# Side-chain replacements in a minibinder against quinolinate synthase

## The starting design

The starting design is a 72-residue minibinder that lays two helices and an N-terminal loop against bacterial quinolinate synthase.

Target sequence: MLLQQQDIGSEYYSLDRKEIVERIAARKHELADNLLILCHHYQQQDLFQFADLTGDSLKLAKDAAAISDKEFLIFCGVHFMAESADILANVNQKVLLPHLHAGCPMADMATVGAVSQAYTELLSVGIMADEKDMVPVTYVNSSAAIKAFVGEREGSVCTSSNGEKVLKWALAKGEKVFFFPDEHLGRNSAAALGVPDEQVLLWRRGEILGGNSVADLRRAKILLWDGYCEVHMRFLPDHVRQWKLREPDIQIIAHPECPRDVVSIADQYGSTETIISAVRNSPSGSKWAIATEINLVERLKREHPDKDIHLLAPTSCQCTTMDCNQPVNLLWLLDNLAHGKVKNQITVEKKIAKSASLALEQMLAI

Starting binder sequence: QRILTSKEALEDVQELQEMIAEQTKRLADSRGDPKAFARNARFLDIQIRALARAQKRFPEAVPREIREGILR

Backbone model:
């Protein structure tokens, strides 16, 4: 279901960037007693500079909930992150998104309707006798509704930092694991656990049985939804090879949403937090080629002028839906708050939030 | 997607034919239970569509010599 974004008004588009930044700063100071601004690492610098808290989506949501005296949480990120923040928020906290169309196309590749249909198909051909035969695992980059689907079926959420641990748990719990929304985090996690490639099958959306024979489905241990991150798909093995030839001492670090054939030849892989820590803790003069979103890579360059930091790919890899959050959108939210008007609040329906919490709690218990 | 061997393609078709036969019986036996009947009809529809795909792949994916041996 698509959310409607209110037109913010033509007066905002007449402001230059310097005026916008100055007015955001002023409103933030005015509202500071009651407001936190949270920024994901992929947000542009003109928003990121105003963050009270930075990090990956789940970390931000948990950190913000621990600060119970702040009524308003502005989540500079995408819709699924704001949903997770609402699920974890205290009853007195309201989560706001600067632009309601800031989404994650990968998260949208697995809908509850499509995953439910996949379950029906697997039941119909005897791959499952009962839904309990399948352990669902959802990447945190998924809707609250998908997390609820997983929680109702005793599955778990995973992050880019614990995908292997959660997948190992799931394989011990049940005969088969269904991983969604994406192929690549799941495939990289399975490879790290030593699961043979022939036991990992791709579930292709829109194809009966995901395009697989019954015999192959019966033999498989892991089914992967065929979703992907558009940004991380732009990184290729040839990028890694060419960097190693030009700069033999360069360190290559990739996000695990990258294809397996990139991750397998990188020197390291990990979440945005892992990438940040690896660069921060490296010696002066260190050389890095980084396979993740350009706003993070450019921020690392800026923060570490003593290091030689490059985007892995020759062209920028920007998340266009993260970019829906512009400085004018943040200013608009703040101006409305200053006048007692709450805009773009993200709320998760209570039944969905309860079921989604089961999947999140399962991840924390692992 | 993985390309099936001719033996695997035949086994896929045969297994789905057996499932459809069993599911047809379950559908008939469930006529007194509207929820079970609807579920069994949905399962049968899925199995029939899976068989149609498997049969389409079978002629196109199987070499002529193997197809002729399979049909004896």
């Amino acid at each position: 279901m698509l959310l409607q974004q209110q037109d913010i008004g033509s007066e905002y588009y007449s402001l230059d960037r310097k005026e916008i930044v100055e007015r955001i700063a002023a409103r933030k100071h005015e509202l500071a007693d009651n407001l936190l601004i949270l920024c994901h690492h992929y947000q542009q610098q003109d928003l990121f500079q105003f963050a009270d808290l930075t990090g990956d989506s789940l970390k931000l949501a948990k950190d913000a909930a621990a600060i119970s005296d702040k009524e308003f949480l502005i989540f500079c990120g995408v819709h699924f992150m704001a949903e997770s923040a609402d699920i974890l928020a205290n009853v007195n906290q309201k989560v706001l998104l600067p632009h309601l169309h800031a989404g994650c196309p990968m998260a949208d590749m697995a809908t509850v309707g499509a995953v439910s249909q996949a379950y029906t198909e697997l039941l119909s051909v005897g791959i499952m006798a009962d839904e309990k035969d399948m352990v669902p695992v959802t990447y945190v980059n998924s809707s609250a509704a998908i997390k609820a689907f997983v929680g109702e079926r005793e599955g778990s959420v995973c992050t880019s930092s614990n995908g292997e641990k959660v997948l190992k748990w799931a394989l011990a719990k049940g005969e088969k694991v269904f991983f969604f929304p994406d192929e690549h985090l799941g495939r990289n996690s399975a490879a790290a656990l030593g699961v043979p490639d022939e036991q990992v099958l791709l579930w292709r959306r829109g194809e009966i049985l995901g395009g697989n024979s019954v015999a192959d489905l019966r033999r498989a241990k892991i089914l992967l939804w065929d979703g992907y991150c558009e940004v991380h798909m732009r990184f290729l093995p040839d990028h890694v090879r060419q960097w190693k030839l030009r700069e033999p001492d360069i360190q290559i670090i990739a996000h695990p949403e990258c294809p397996r054939d990139v991750v397998s030849i990188a020197d390291q892989y990990g979440s945005t937090e892992t990438i940040i820590s690896a660069v921060r803790n490296s010696p002066s003069g260190s050389k890095w080629a980084i396979a993740t979103e350009i706003n993070l890579v450019e921020r690392l360059k800026r923060e570490h002028p003593d290091k030689d930091i490059h985007l892995l790919a020759p062209t920028s890899c920007q998340c266009t839906t993260m970019d829906c959050n512009q400085p004018v959108n943040l200013l608009w939210l703040l101006d409305n708050l200053a006048h007692g008007k709450v805009k773009n609040q993200i709320t998760v329906e209570k039944k969905i939030a309860k079921s989604a919490s089961l999947a999140l709690e399962q991840m924390l218990a692992i | 997607q993985r390309i099936l061997t001719s033996k695997e393609a035949l086994e896929d078709v045969q297994e789905l034919q057996e499932m459809i036969a069993e599911q047809t019986k379950r559908l008939a036996d469930s006529r007194g239970d509207p929820k079970a009947f609807a579920r069994n009809a949905r399962f049968l529809d899925i199995q029939i569509r899976a068989l149609a795909r498997a049969q389409k792949r079978f002629p196109e994916a199987v070499p002529r010599e193997i197809r002729e041996g399979i049909l004896r």

Binder helix 2 lies across the target helix bearing Thr120 to Ser124 and reaches the target loop from Ile208 to Ser213. Helix 1 and the N-terminal loop meet target Ser213 to Arg219. All structures, and all judgments of whether binding rises, falls or holds, are computed rather than measured. Each mutant is made from the best design so far, the incumbent, and compared with it.

## The middle of helix 2 and the start of helix 1

Our calculations indicate that I46Y strongly disfavors complex formation. Binder Ile46, in helix 2, packs between target Thr120, Glu121, Ser124 and Ile208. With tyrosine there, no reliable pose emerges, perhaps because the ring is too large for the space.

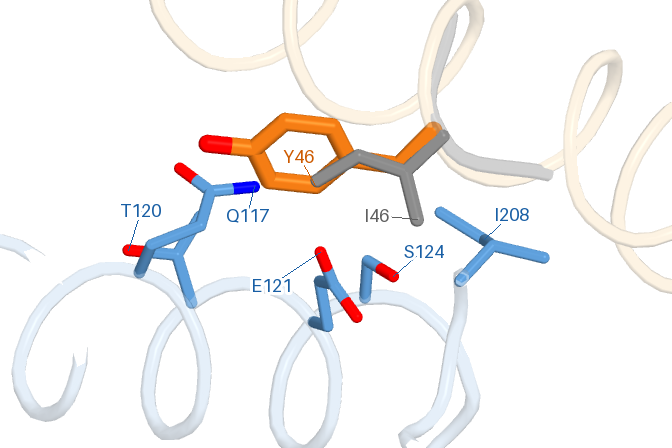
I46Y laid onto the incumbent's pose near target Thr120, Glu121, Ser124 and Ile208, with the old side chain gray, the new one orange and target residues blue. These views use one predicted model apiece and draw its polar contacts as dashes; only those that persist from model to model count as bonds in the text.

Carrying E8K, the binder is predicted to bind less readily. Glu8, in helix 1, only grazes target Arg219. Lysine forms a salt bridge with target Asp216 but brings like charge near Arg219, and binder Arg2 loses its own bridge to Asp216. The new pairing may simply displace the old one.

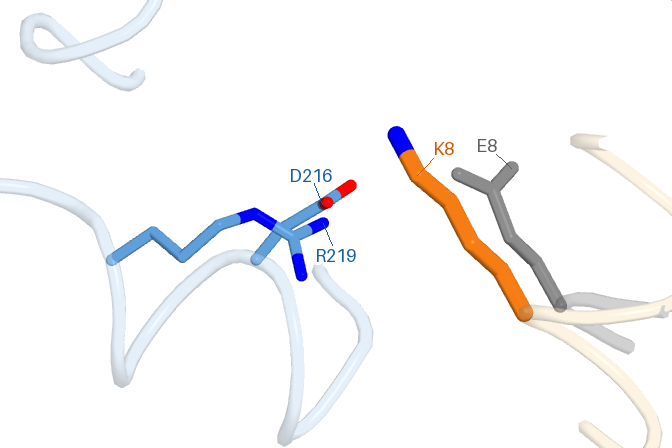
E8K with target Asp216 and Arg219.

In the model, I46K renders the binder far less sticky, and its placement becomes uncertain. Although target Glu121 offers a nearby negative charge, a long, charged side chain seems a poor substitute for isoleucine's compact packing.

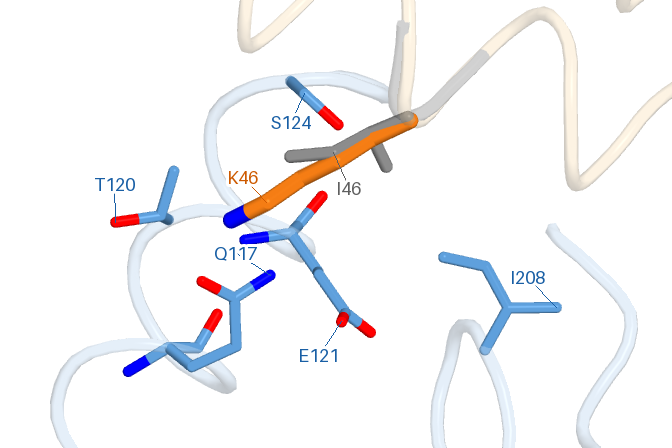
I46K laid onto the incumbent's pose near target Thr120, Glu121, Ser124 and Ile208.

For the I46V mutant, the interface is expected to bind worse. Valine keeps target Glu121, Ser124 and Ile208 but no longer reaches Thr120. Binder Arg42 also loses its packing on Thr120, and Met19 its packing on target Val214. One methylene less apparently leaves the site underfilled.

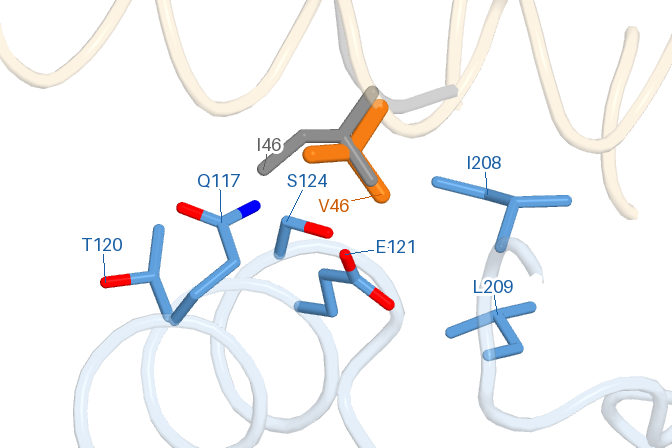
I46V with target Thr120, Glu121, Ser124 and Ile208.

I46N and R53L, placed together in the incumbent, shift predicted binding very unfavorably, leaving no dependable pose. Asparagine makes position 46 polar. Leucine cannot supply the hydrogen bonds that Arg53, further along helix 2, donates to the backbone of target Ile208 and Asn212. Either replacement could be responsible.

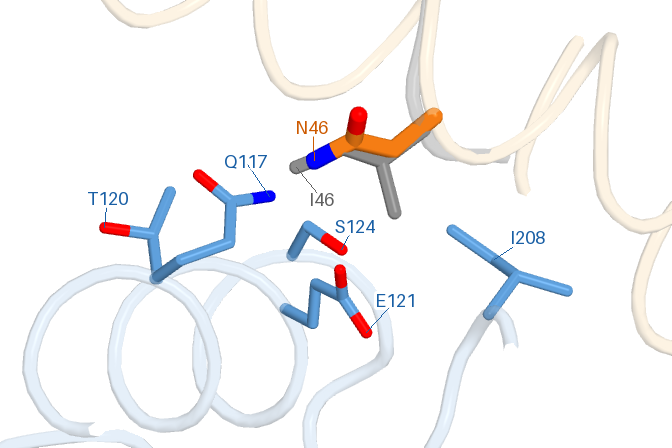
I46N laid onto the incumbent's pose near target Thr120, Glu121, Ser124 and Ile208.

## The N-terminal loop and the two helices

Our calculations indicate that Q1R with D12E favors complex formation. At the binder's N-terminus, arginine keeps glutamine's packing on target Arg204 and, despite their like charges, adds a salt bridge to target Glu207. In helix 1, Asp12 packs only on target Ser213, whereas the longer glutamate also packs on Val214 and hydrogen-bonds to its backbone. Binder Met19 gives up its contact with Val214. The credit cannot be divided between the replacements, and both pass into the new incumbent.

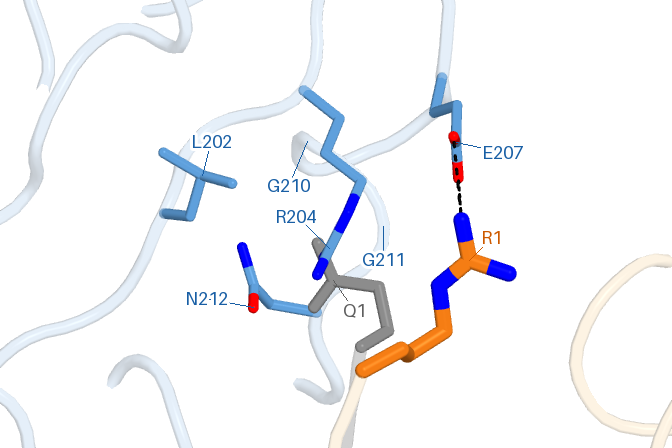
Q1R with target Arg204, Glu207 and neighboring residues.

With A50Q, the binder is predicted to bind much less readily. Ala50, in helix 2, sits at the edge of contact with target Ile208 and Leu209. The glutamine mutant has no well-defined pose, suggesting that a lightly touching alanine can mark a place with little room to spare.

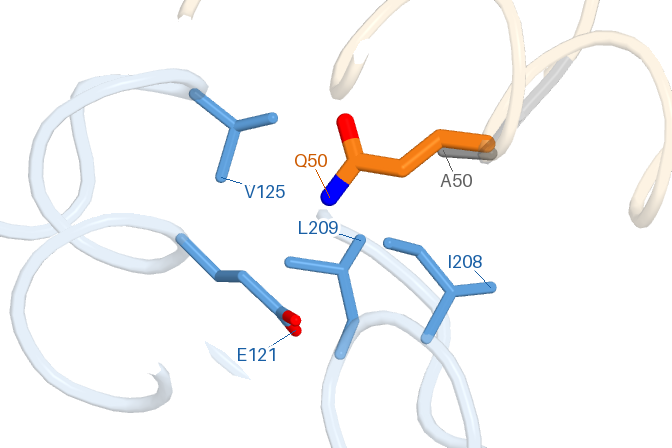
A50Q laid onto the incumbent's pose near target Glu121, Val125, Ile208 and Leu209.

E15D renders the modelled binder less sticky. Glu15, in helix 1, forms a salt bridge with target Arg218, and aspartate retains it. The contacts therefore do not explain the decline, though aspartate is generally less suited to helices.

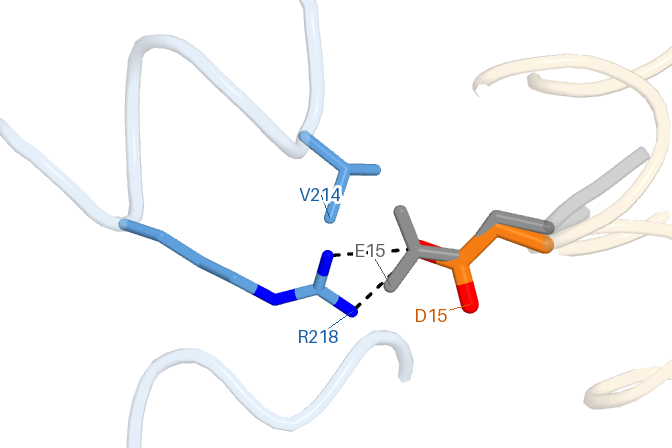
E15D with target Val214 and Arg218.

For the mutant combining R2N and I46L, the computed interface binds worse. Leu46 packs on the same target residues as isoleucine, but Asn2, in the N-terminal loop, forfeits the salt bridge to target Asp216 and merely brushes Arg204. Binder Arg53 trades its backbone hydrogen bonds for a bridge to target Glu207, which binder Arg1 loses. Leucine's own effect is not isolated.

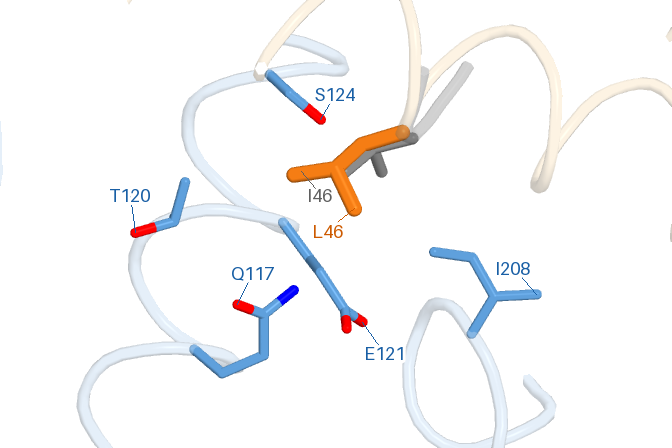
I46L with target Thr120, Glu121, Ser124 and Ile208.

I46Q, placed in the incumbent, shifts predicted binding sharply downward. Isoleucine's packing gives way to an unresolved pose. Glutamine is uncharged and smaller than tyrosine, so the site probably needs nonpolar character as well as a suitable size.

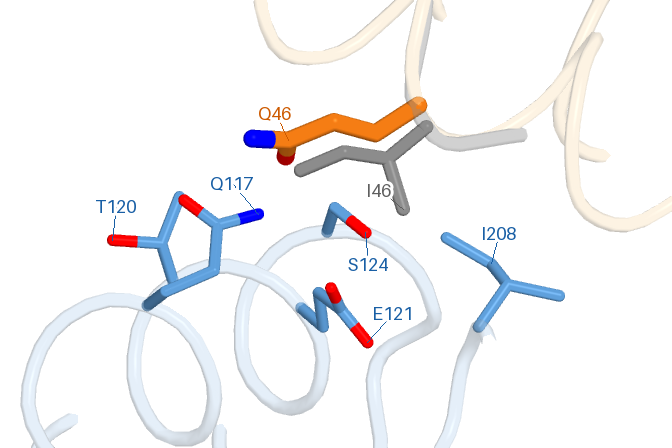
I46Q laid onto the incumbent's pose near target Thr120, Glu121, Ser124 and Ile208.

Our calculations indicate that R2K disfavors complex formation. Like arginine, lysine pairs with target Asp216 and sits near the positive Arg219. Elsewhere, binder Arg57 loses a salt bridge to target Glu207. The local contacts offer no explanation, but keeping the charge evidently does not suffice.

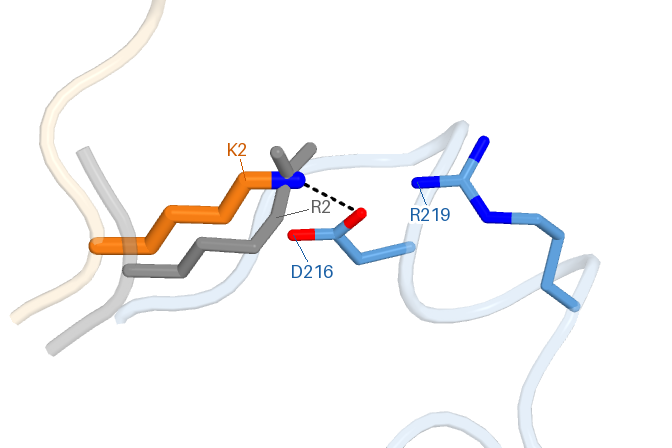
R2K with target Asp216 and Arg219.

Bearing R49M, the binder is expected to bind far less readily. Arg49, in helix 2, packs on target Ile208, and so does methionine, leaving the large loss unexplained by contacts. Arginine's charge may matter in ways that this packing does not reveal.

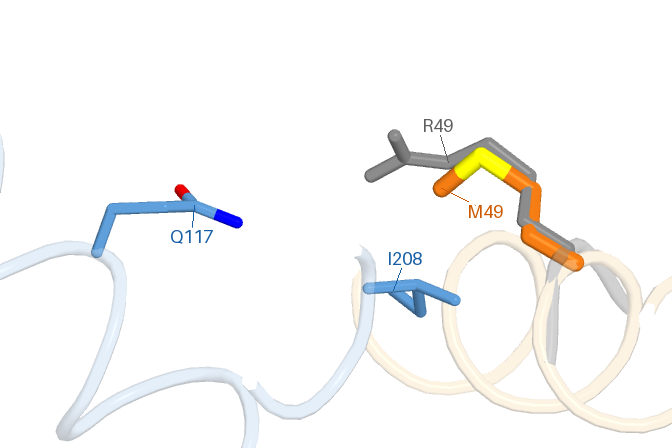
R49M with target Gln117 and Ile208.

## Helix 1, the far end of helix 2 and the N-terminus

In the model, E15L renders the binder stickier. Glutamate's salt bridge to target Arg218 is exchanged for leucine packing on both Val214 and Arg218. Covering nonpolar surface plausibly outweighs an ion pair here, which would also fit the poorer showing of the shorter, charged aspartate. This mutant becomes the incumbent.

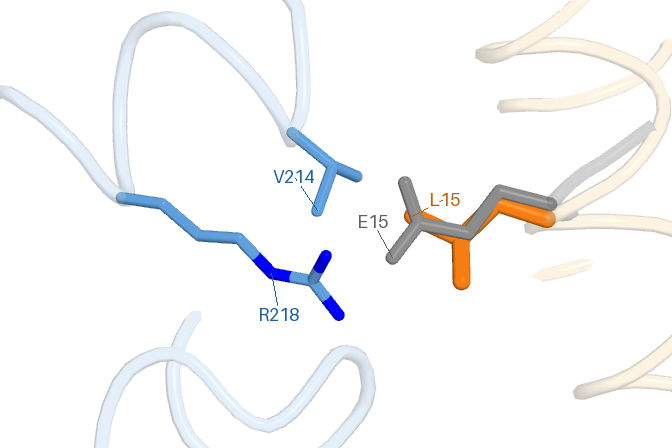
E15L with target Val214 and Arg218.

For the E12I mutant, the interface is predicted to bind much worse. In the incumbent, Glu12 packs on target Ser213 and Val214 and hydrogen-bonds to the backbone of Val214 and Ala215. Isoleucine cannot accept such bonds, a likely reason why the binder finds no settled pose.

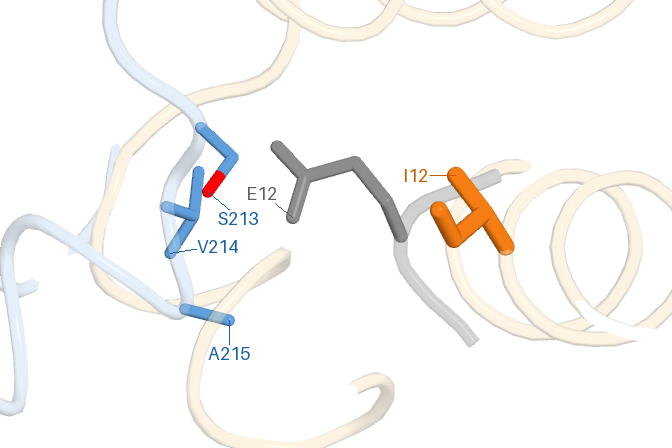
E12I laid onto the incumbent's pose near target Ser213, Val214 and Ala215.

P59R, placed in the incumbent, shifts computed binding favorably. Neither proline nor arginine makes a lasting target contact from this part of helix 2. Elsewhere, binder Glu12 loses its bond to target Ala215, Leu15 its packing on Arg218, and Arg53 its packing on Gly211. These changes do not explain the gain, which may come from removing a proline from a helix. The replacement is carried forward.

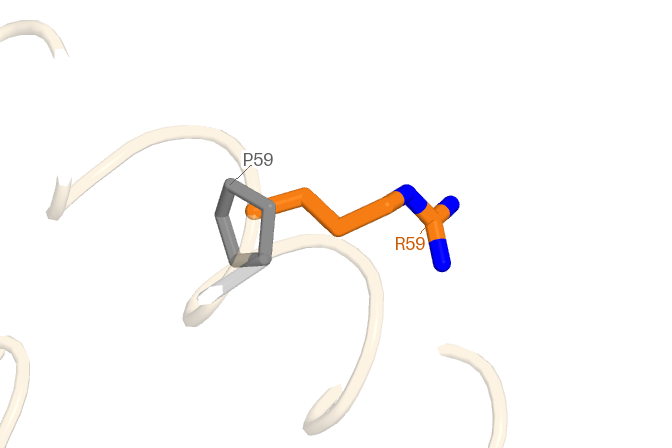
P59R, with no target residue close enough to be drawn.

Our calculations indicate that R1P with R57A is roughly neutral toward complex formation. Pro1 packs on target Arg204 and removes the like charge beside it, while Ala57, in helix 2, gives up arginine's hydrogen bond to the backbone of target Gly211. The contacts lost with P59R return. Gains and losses may cancel, and the incumbent stands.

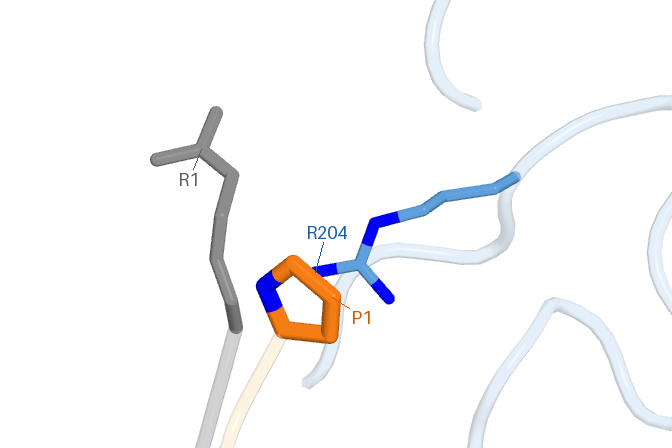
R1P with target Arg204.

With L4Y and L15E together, the binder is predicted to bind about as before. Leu4, in the N-terminal loop, packs on target Ser213. Tyrosine packs on both Ser213 and Asp216, hydrogen-bonding to the backbone of the first and to the second. Glu15 restores the bridge to target Arg218, but neither it nor binder Glu12 now packs on Val214. Tyrosine may offset the loss of leucine at position 15, although it is not tested alone. Neither replacement is kept.

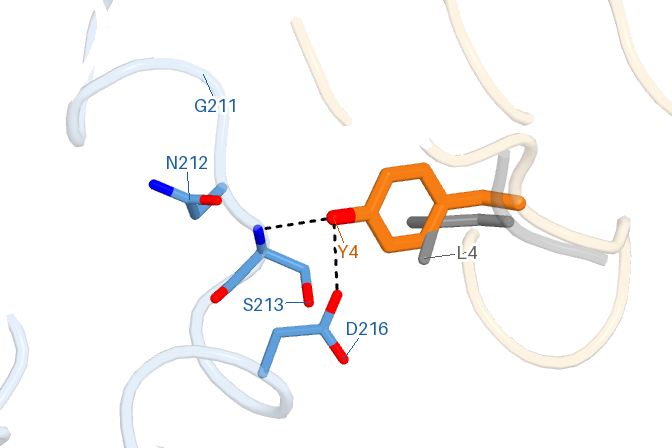
L4Y with target Gly211, Asn212, Ser213 and Asp216.

## The final complex

The best design overall carries Q1R, D12E, E15L and P59R. Its interface is modelled with confidence, and it is predicted to bind far better than the starting design.

Final binder sequence: RRILTSKEALEEVQLLQEMIAEQTKRLADSRGDPKAFARNARFLDIQIRALARAQKRFREAVPREIREGILR

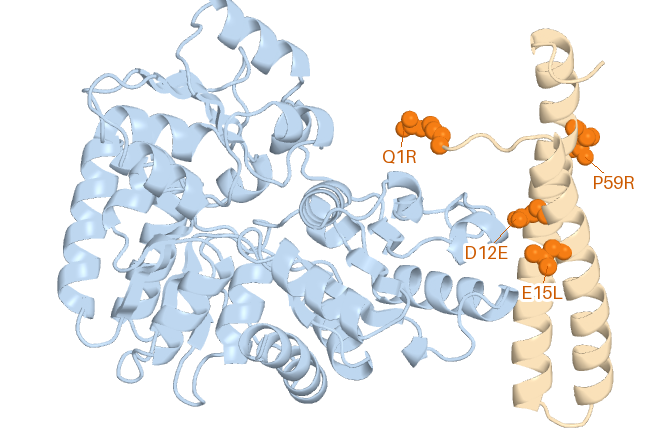
The whole final complex, with the target pale blue, the binder pale orange and side chains that differ from the start as orange spheres.

## What the target wants from a binder

On helix 2, the predictions favor isoleucine at position 46, filling the space between target Thr120, Glu121, Ser124 and Ile208. Valine falls short, and tyrosine, lysine and glutamine fare much worse. They also favor alanine over glutamine at 50, arginine over methionine at 49, and arginine over proline at the non-contacting position 59. Binder Phe43 and Gln47 engage the target helix, and Arg53 and Arg57 bond to the target loop's backbone, but none of these is tested alone.

On helix 1, the predictions favor different chemistry at neighboring sites around target Val214: a hydrogen-bond acceptor such as glutamate at 12, and nonpolar leucine rather than an acid at 15. In the N-terminal loop, they favor arginine at 2, paired with target Asp216, while the contribution of Arg1 remains uncertain. Isoleucine at 12 and a competing lysine at 8 are best avoided, and a replacement that preserves a contact need not preserve predicted binding.